# Mutating a minibinder against a Bacteroidota globin-family protein

The target is a globin family profile domain-containing protein from Bacteroidota.

Target sequence: MTKEELISIARQLKQPSKKTQKEFEDKLDIILSDVNKIMLSRPDLIMLIGENNEAMMLDNHRNQLRFMNSMFMCFNPEILIETVLWVFRAYPNHGFNLTYWPAMLNVVLDEIEKELSNDAFNQLKPFYTWLLIYQPFFTKLANQ

Starting binder sequence: MFERIVELMKEDLTPEEAEALDRAAERVQRRVRRSAGITSFSQAVELYSELVRDGLLPEAKRRRR

All structures here are modeled, so every effect on binding is a prediction, not a measurement.

Mutant 1. M1F/L8Y enlarges two residues near the binder's N-terminus, where M1 rests on target T83 and W86, and L8, in helix 1, on target I79 and E82. Predicted affinity falls, and the starting design remains the incumbent. F1 keeps the methionine's partners, while Y8 keeps the leucine's and also reaches target E78. Binder R4, however, now lies near the target's positively charged R89. The bulkier rings may shift the helix unfavorably, so touching more of the target need not be a gain.

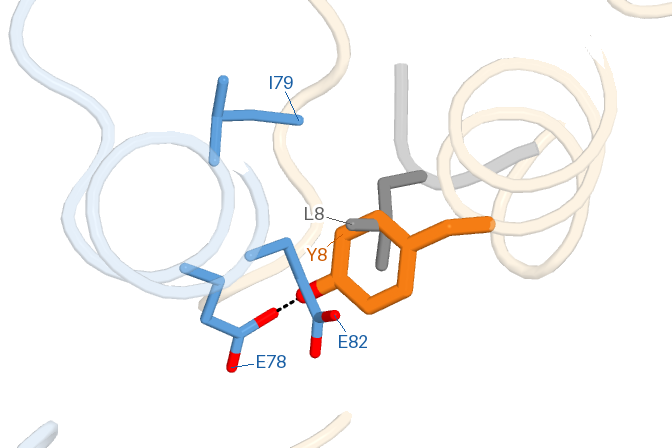
L8Y beside target E78, I79 and E82, with the old side chain in gray, the new one in orange and target residues in blue. These views use one predicted model apiece and draw its polar contacts as dashes; the text goes by what most predictions agree on, which may be fewer bonds.

Mutant 2. F41L/S42I changes neighbors in helix 3. F41 sits among target N63, T83, W86, V87 and Y91, and S42 hydrogen-bonds to target N63. The mutant underperforms badly in silico. Modeling finds no reliable bound arrangement, so the new contacts cannot be read. Leucine would probably underfill the space of the ring, and isoleucine has no hydroxyl for the hydrogen bond; either loss could matter.

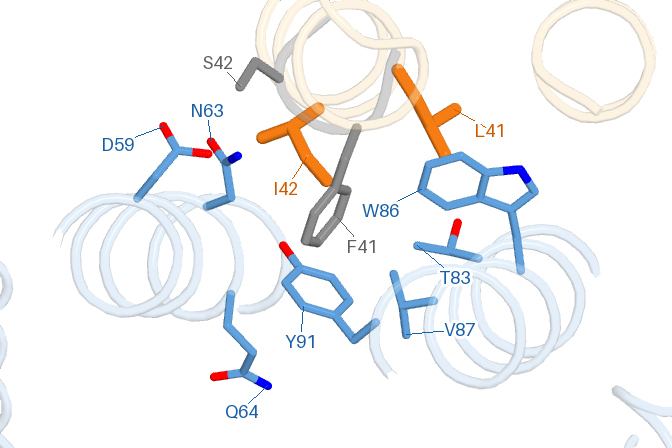
F41L/S42I laid onto the earlier design's pose, with target D59, N63, Q64, T83, W86, V87 and Y91.

Mutant 3. A36P/I38P puts two prolines in the loop before helix 3, where A36 touches target A55 and I38 lies against target W86, Y91 and H94. Predicted affinity rises, making this the new incumbent. P36 contacts target A55 and D59, and P38 keeps W86 and Y91 while trading H94 for M56. Between them, the backbone of binder G37 gains a hydrogen bond to target D59. Proline restricts backbone motion, so the pair may hold the loop in a shape that suits this surface.

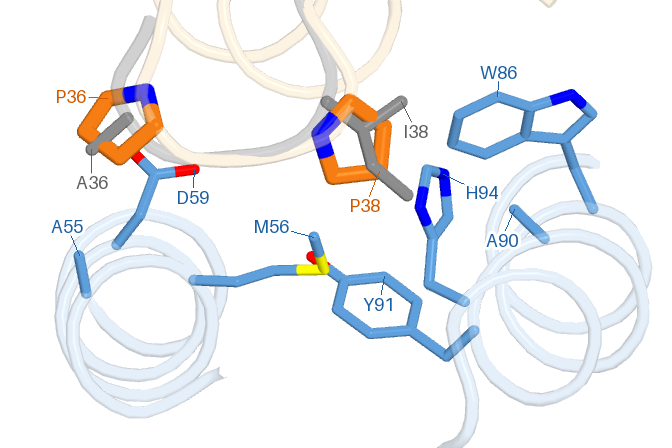
A36P/I38P near target A55, M56, D59, W86, A90, Y91 and H94.

Mutant 4. D12L/F41Y/A44V adds a hydroxyl to the ring at 41 and changes D12 in helix 1 and A44 in helix 3, neither of which has a stable target contact. The mutant is superior by the score, and all three mutations carry forward. Y41 has the same five partners as the phenylalanine, while L12 and V44 make no lasting contact. The contacts do not explain the gain. The hydroxyl may suit a pocket with polar members such as target N63, or the two hydrophobic residues may steady the binder's own fold.

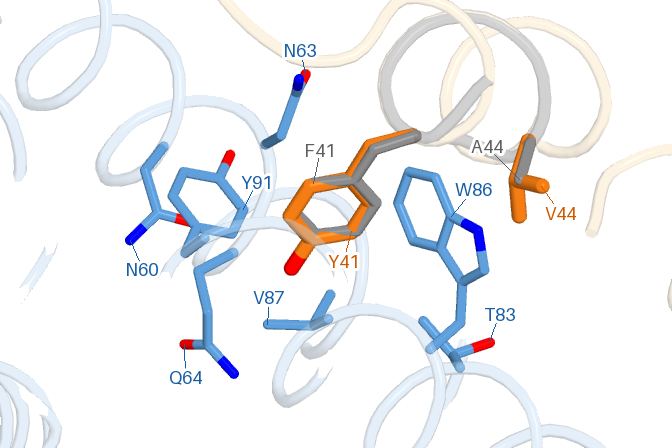
F41Y/A44V with target N60, N63, Q64, T83, W86, V87 and Y91.

Mutant 5. I5Y/P36S/S40L alters three contact residues: I5 in helix 1 touches target I79, P36 in the loop touches target A55 and D59, and S40 in helix 3 touches target W86. Predicted affinity is far lower than the incumbent's. The complex cannot be modeled with confidence, which leaves the cause open. Tyrosine or leucine might crowd the interface, and serine might loosen the loop.

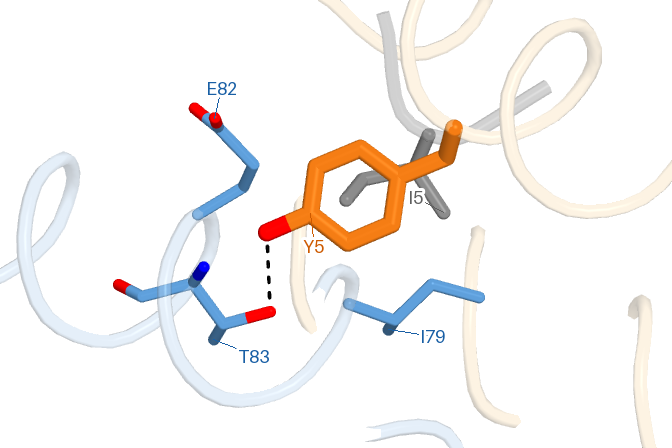
I5Y beside target I79, E82 and T83.

Mutant 6. M1L/Y41K replaces the methionine on target T83 and W86 and the tyrosine in the pocket around target V87 and Y91. Predicted affinity falls steeply. L1 preserves the methionine's contacts. K41 hydrogen-bonds to target N60 and Y91 and still touches V87, but gives up N63, T83 and W86. Lysine is the likelier cause, since a slim, charged chain replaces a broad ring poorly in a partly hydrophobic pocket, even when it finds hydrogen bonds.

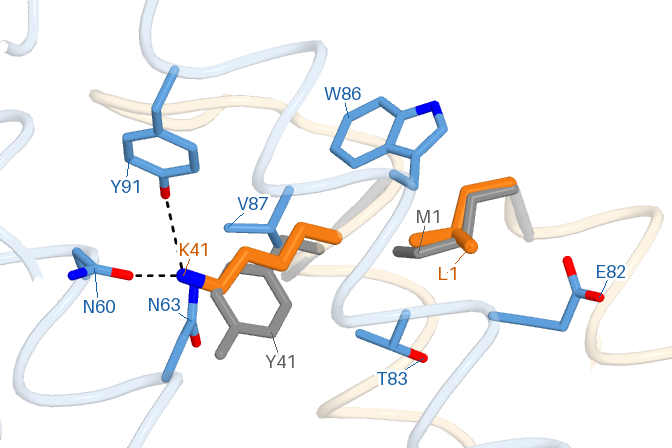
M1L/Y41K with target N60, N63, E82, T83, W86, V87 and Y91.

Mutant 7. I5V/G37V/P58A changes I5, which lies on target I79; G37, whose backbone bonds to target D59; and P58 in helix 4, which rests on target C74. The result is greatly inferior by the score. V5 still reaches I79, but V37 loses the D59 bond and meets target M56 and H94 instead. A58 only grazes C74, and binder E59 leaves it, although binder K61 gains a hydrogen bond to the backbone of target F75. The loop may need a backbone shape that glycine adopts easily and valine does not; weaker packing on C74 could also contribute.

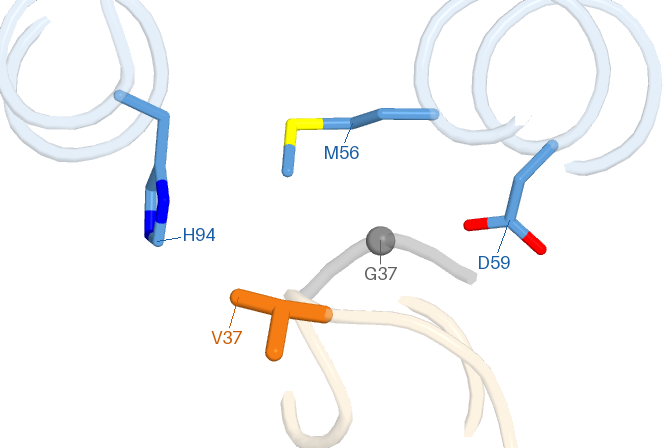
G37V near target M56, D59 and H94.

Mutant 8. R4K/L8Y/V45S involves R4, which forms a salt bridge with target E82; L8, on target I79 and E82; and V45 in helix 3, on target N63, R66 and F67. In silico, it underperforms the incumbent by a wide margin. K4 keeps the salt bridge but sits near the like charge of target K3. Y8 touches target E78 and E82 without I79, and S45 retains only R66. The binder's N-terminus and loop also shift, breaking G37's bond to target D59. Lost hydrophobic packing on I79 and F67 is a plausible cause. Both mutants with L8Y lose ground, though neither tests it alone.

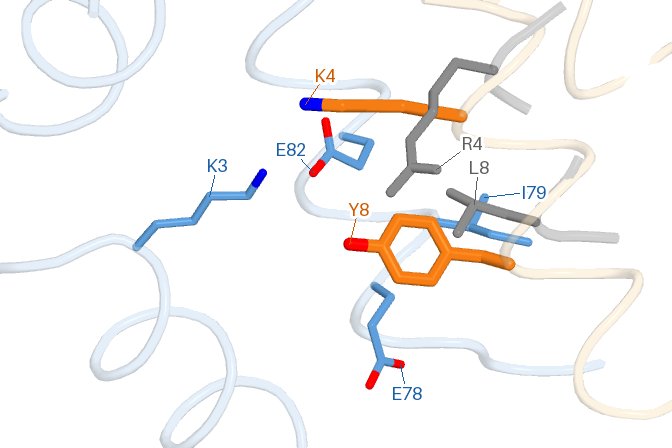
R4K/L8Y beside target K3, E78, I79 and E82.

Mutant 9. Y41F/E46D removes the hydroxyl from the pocket ring and shortens E46, the helix 3 residue that pairs with target R66. Predicted affinity is much lower. F41 keeps all five partners and D46 keeps the salt bridge, but elsewhere binder S42 loses its bond to target N63, L8 leaves target I79, and E59 leaves target C74. The shorter acid may pull the helix out of position to reach R66. A preference for tyrosine at 41 would also fit, and would agree with mutant 4.

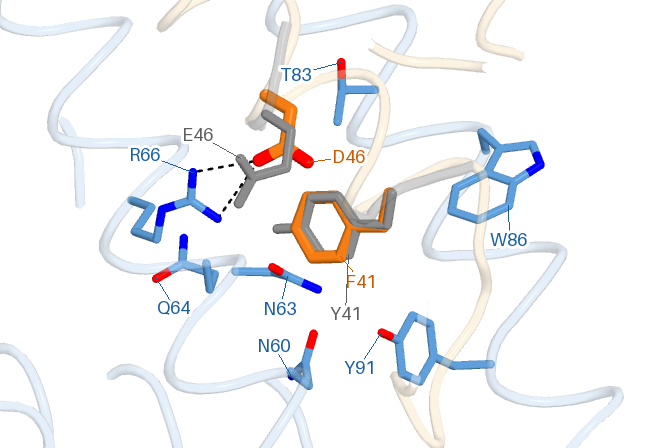
Y41F/E46D with target N60, N63, Q64, R66, T83, W86 and Y91.

Mutant 10. S42T/P58Q changes the serine bonded to target N63 and the proline on target C74. The mutant outperforms the incumbent in silico and takes its place. T42 and Q58 preserve those contacts. Binder K61 gains a hydrogen bond to the backbone of target F75, while binder E59 leaves C74 and R4 moves near target K3. Threonine adds a methyl group while keeping the hydroxyl that isoleucine lacks, and glutamine may let helix 4 settle differently. The K61 bond also appears in mutant 7, so it is no guarantee of improvement.

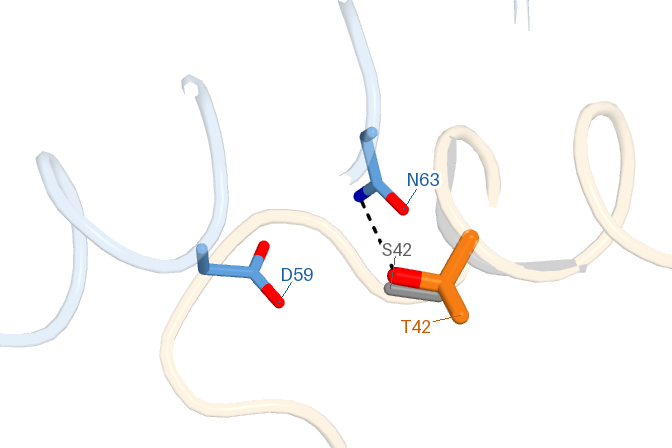
S42T beside target D59 and N63.

Mutant 11. S40E/S49T replaces two helix 3 serines, S40 on target W86 and S49 at the fringe of target R66 and S70. Predicted affinity is essentially unchanged, and the incumbent stays. E40 still lies on W86, T49 remains marginal, and binder R4 adds packing against target E82. Glutamate can probably rest its methylene groups on the tryptophan while leaving its charge in solvent.

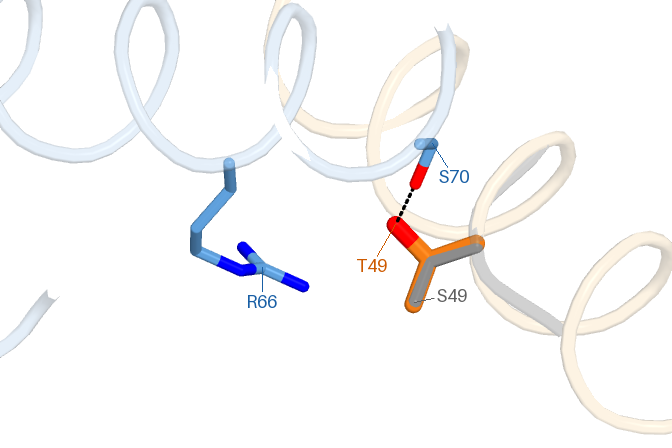
S49T near target R66 and S70.

Mutant 12. L12T/Y41L/Y48D changes L12, which just brushes target N76, and two helix 3 tyrosines. Y41 now contacts target N63, T83, V87 and Y91, while Y48 lies across target S70, M71 and I79 and hydrogen-bonds to the backbone of C74. Predicted affinity falls sharply. T12 has no stable contact, and L41 trades T83 and Y91 for target Q64 and F67. D48 touches and bonds to S70 alone. Removing both rings likely leaves hydrophobic surface poorly covered, and a short, charged aspartate is an especially poor match for methionine and isoleucine.

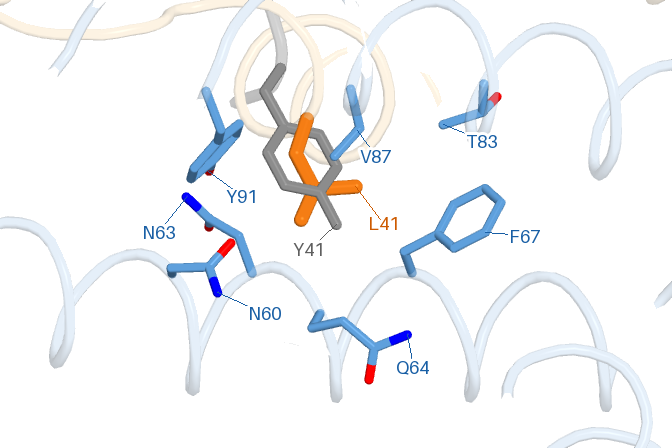
Y41L among target N60, N63, Q64, F67, T83, V87 and Y91.

Mutant 13. S40E/D54S again changes the serine on target W86, this time with D54, a helix 3 residue that has no stable target contact. The mutant is level with the incumbent by the score. E40 keeps W86, S54 stays out of the interface, and binder R4 again packs against target E82. With the contacts so similar, the added charge at 40 seems to find no useful partner.

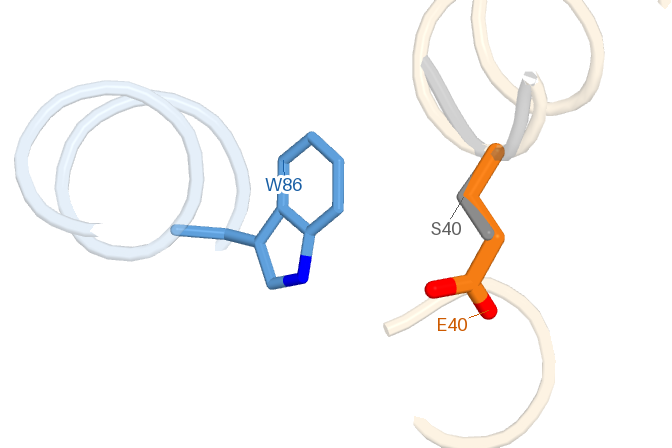
S40E beside target W86.

Mutant 14. E26R/D54S replaces two acidic residues, in helices 2 and 3, that make no lasting contact with the target. Predicted affinity holds steady, so neither mutation is kept. R26 and S54 also stay clear, although binder R53 now touches target M73. Making the binder more positive at these positions appears to do little.

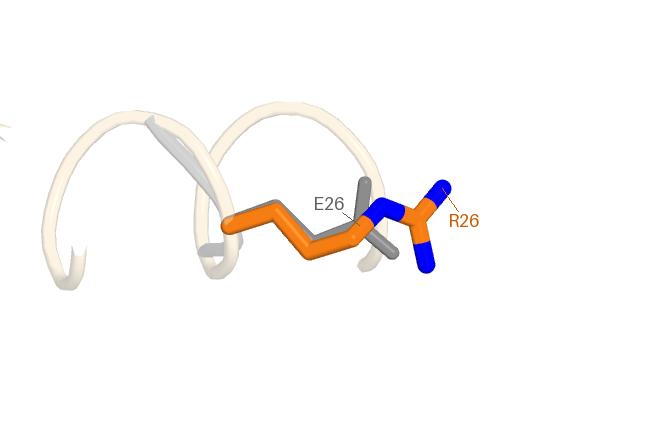
E26R, with no target residue close enough to be drawn.

Mutant 15. L12T/P38S/E46R changes the leucine at the edge of target N76, the loop proline on target W86 and Y91, and the glutamate paired with target R66. Predicted affinity is lower. T12 and R46 make no stable contact and S38 keeps only W86, while binder Y48 picks up target N76. Reversing the charge at 46 removes the salt bridge, and serine at 38 gives up both rigidity and contact with Y91. Either could account for the decline.

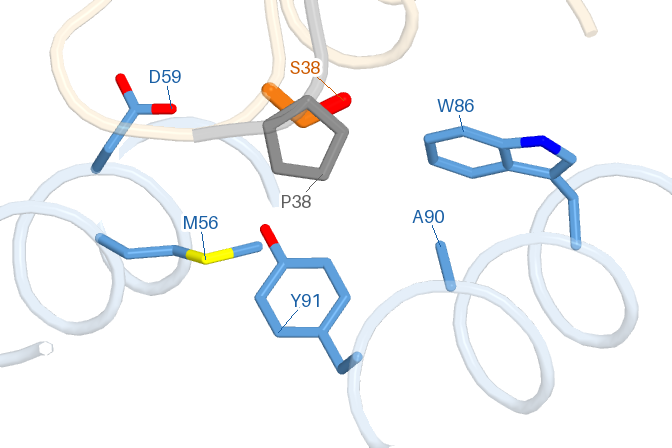
P38S near target M56, D59, W86, A90 and Y91.

Mutant 16. S40E/R53E combines the mutation beside target W86 with a charge reversal at R53, a helix 3 residue without a stable target contact. The mutant performs about as well as the incumbent in silico and does not replace it. E40 stays on W86, E53 finds no partner, and binder M1 slips off target T83. Position 53 seems indifferent to charge, and that M1 contact may be dispensable.

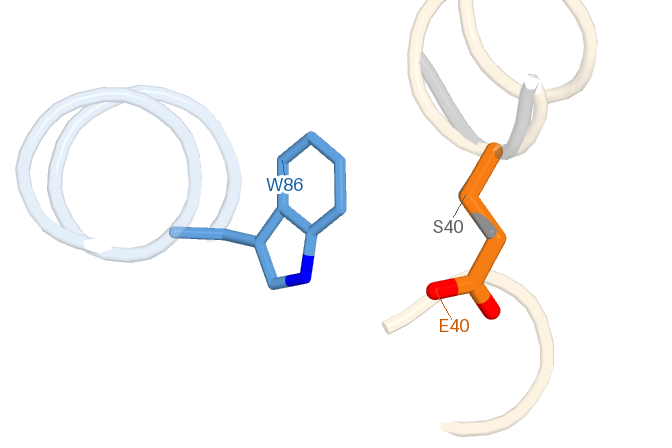
S40E against target W86.

Mutant 17. Q29R/S49T/D54S changes Q29 in helix 2 and D54, both outside the interface, along with S49, which only grazes target R66 and S70. Predicted affinity is about the same, and the incumbent stands. R29 and S54 form no lasting contacts, and T49 stays at the fringe. These side chains probably lie too far from the target to matter much.

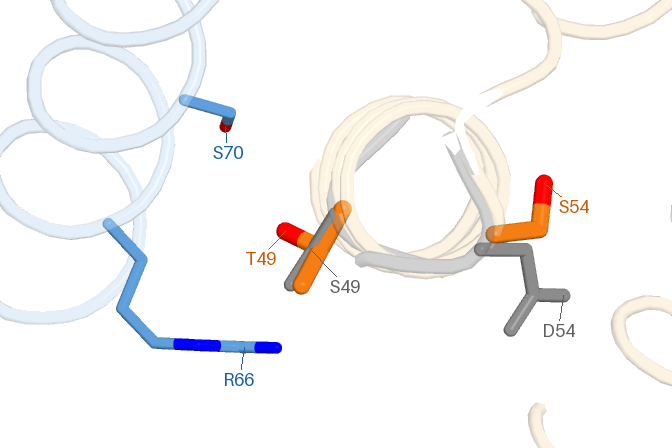
S49T/D54S with target R66 and S70.

The best design overall is mutant 10, which carries D12L/A36P/I38P/F41Y/S42T/A44V/P58Q. Its predicted affinity is far higher than the starting design's, and its interface is modeled with confidence.

Final binder sequence: MFERIVELMKELLTPEEAEALDRAAERVQRRVRRSPGPTSYTQVVELYSELVRDGLLQEAKRRRR

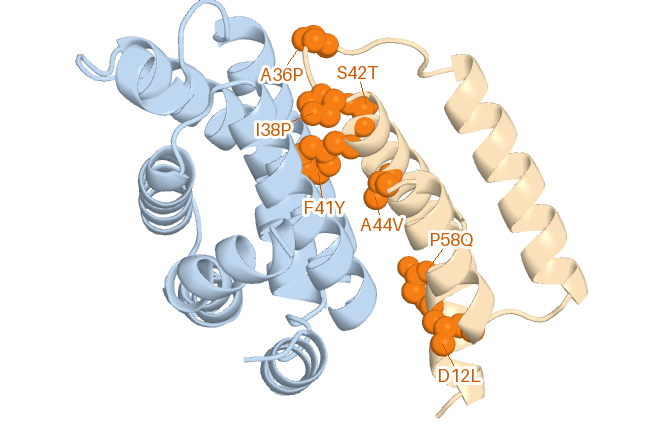
The whole final complex, with the target in pale blue, the binder in pale orange and the side chains that differ from the start as orange spheres.

The predictions favor a binder anchored by helix 3, though every mutant combines mutations, so each position's role is inferred. They favor an aromatic ring at 41, probably tyrosine, against target N63, T83, V87 and Y91, and another tyrosine at 48 over target S70, M71 and I79. Around these belong a small hydroxyl side chain at 42 for target N63, a hydrophobic valine at 45 for target F67, and glutamate at 46 for target R66.

In the loop, the models prefer P36, G37 and P38, which present backbone to target D59 and pack on target W86 and Y91. Helix 1 does best with aliphatic I5 and L8 on target I79 and with R4 paired to target E82, while Q58 and K61 meet target C74 and F75.

The predictions argue against leucine or lysine at 41, aspartate at 48, serine at 45, a shorter or positive side chain at 46, valine at 37, serine in place of either loop proline, and tyrosine at 5 or 8. Glutamate at 40 and the mutations tried at 26, 29, 49, 53 and 54 appear tolerated but bring no predicted gain.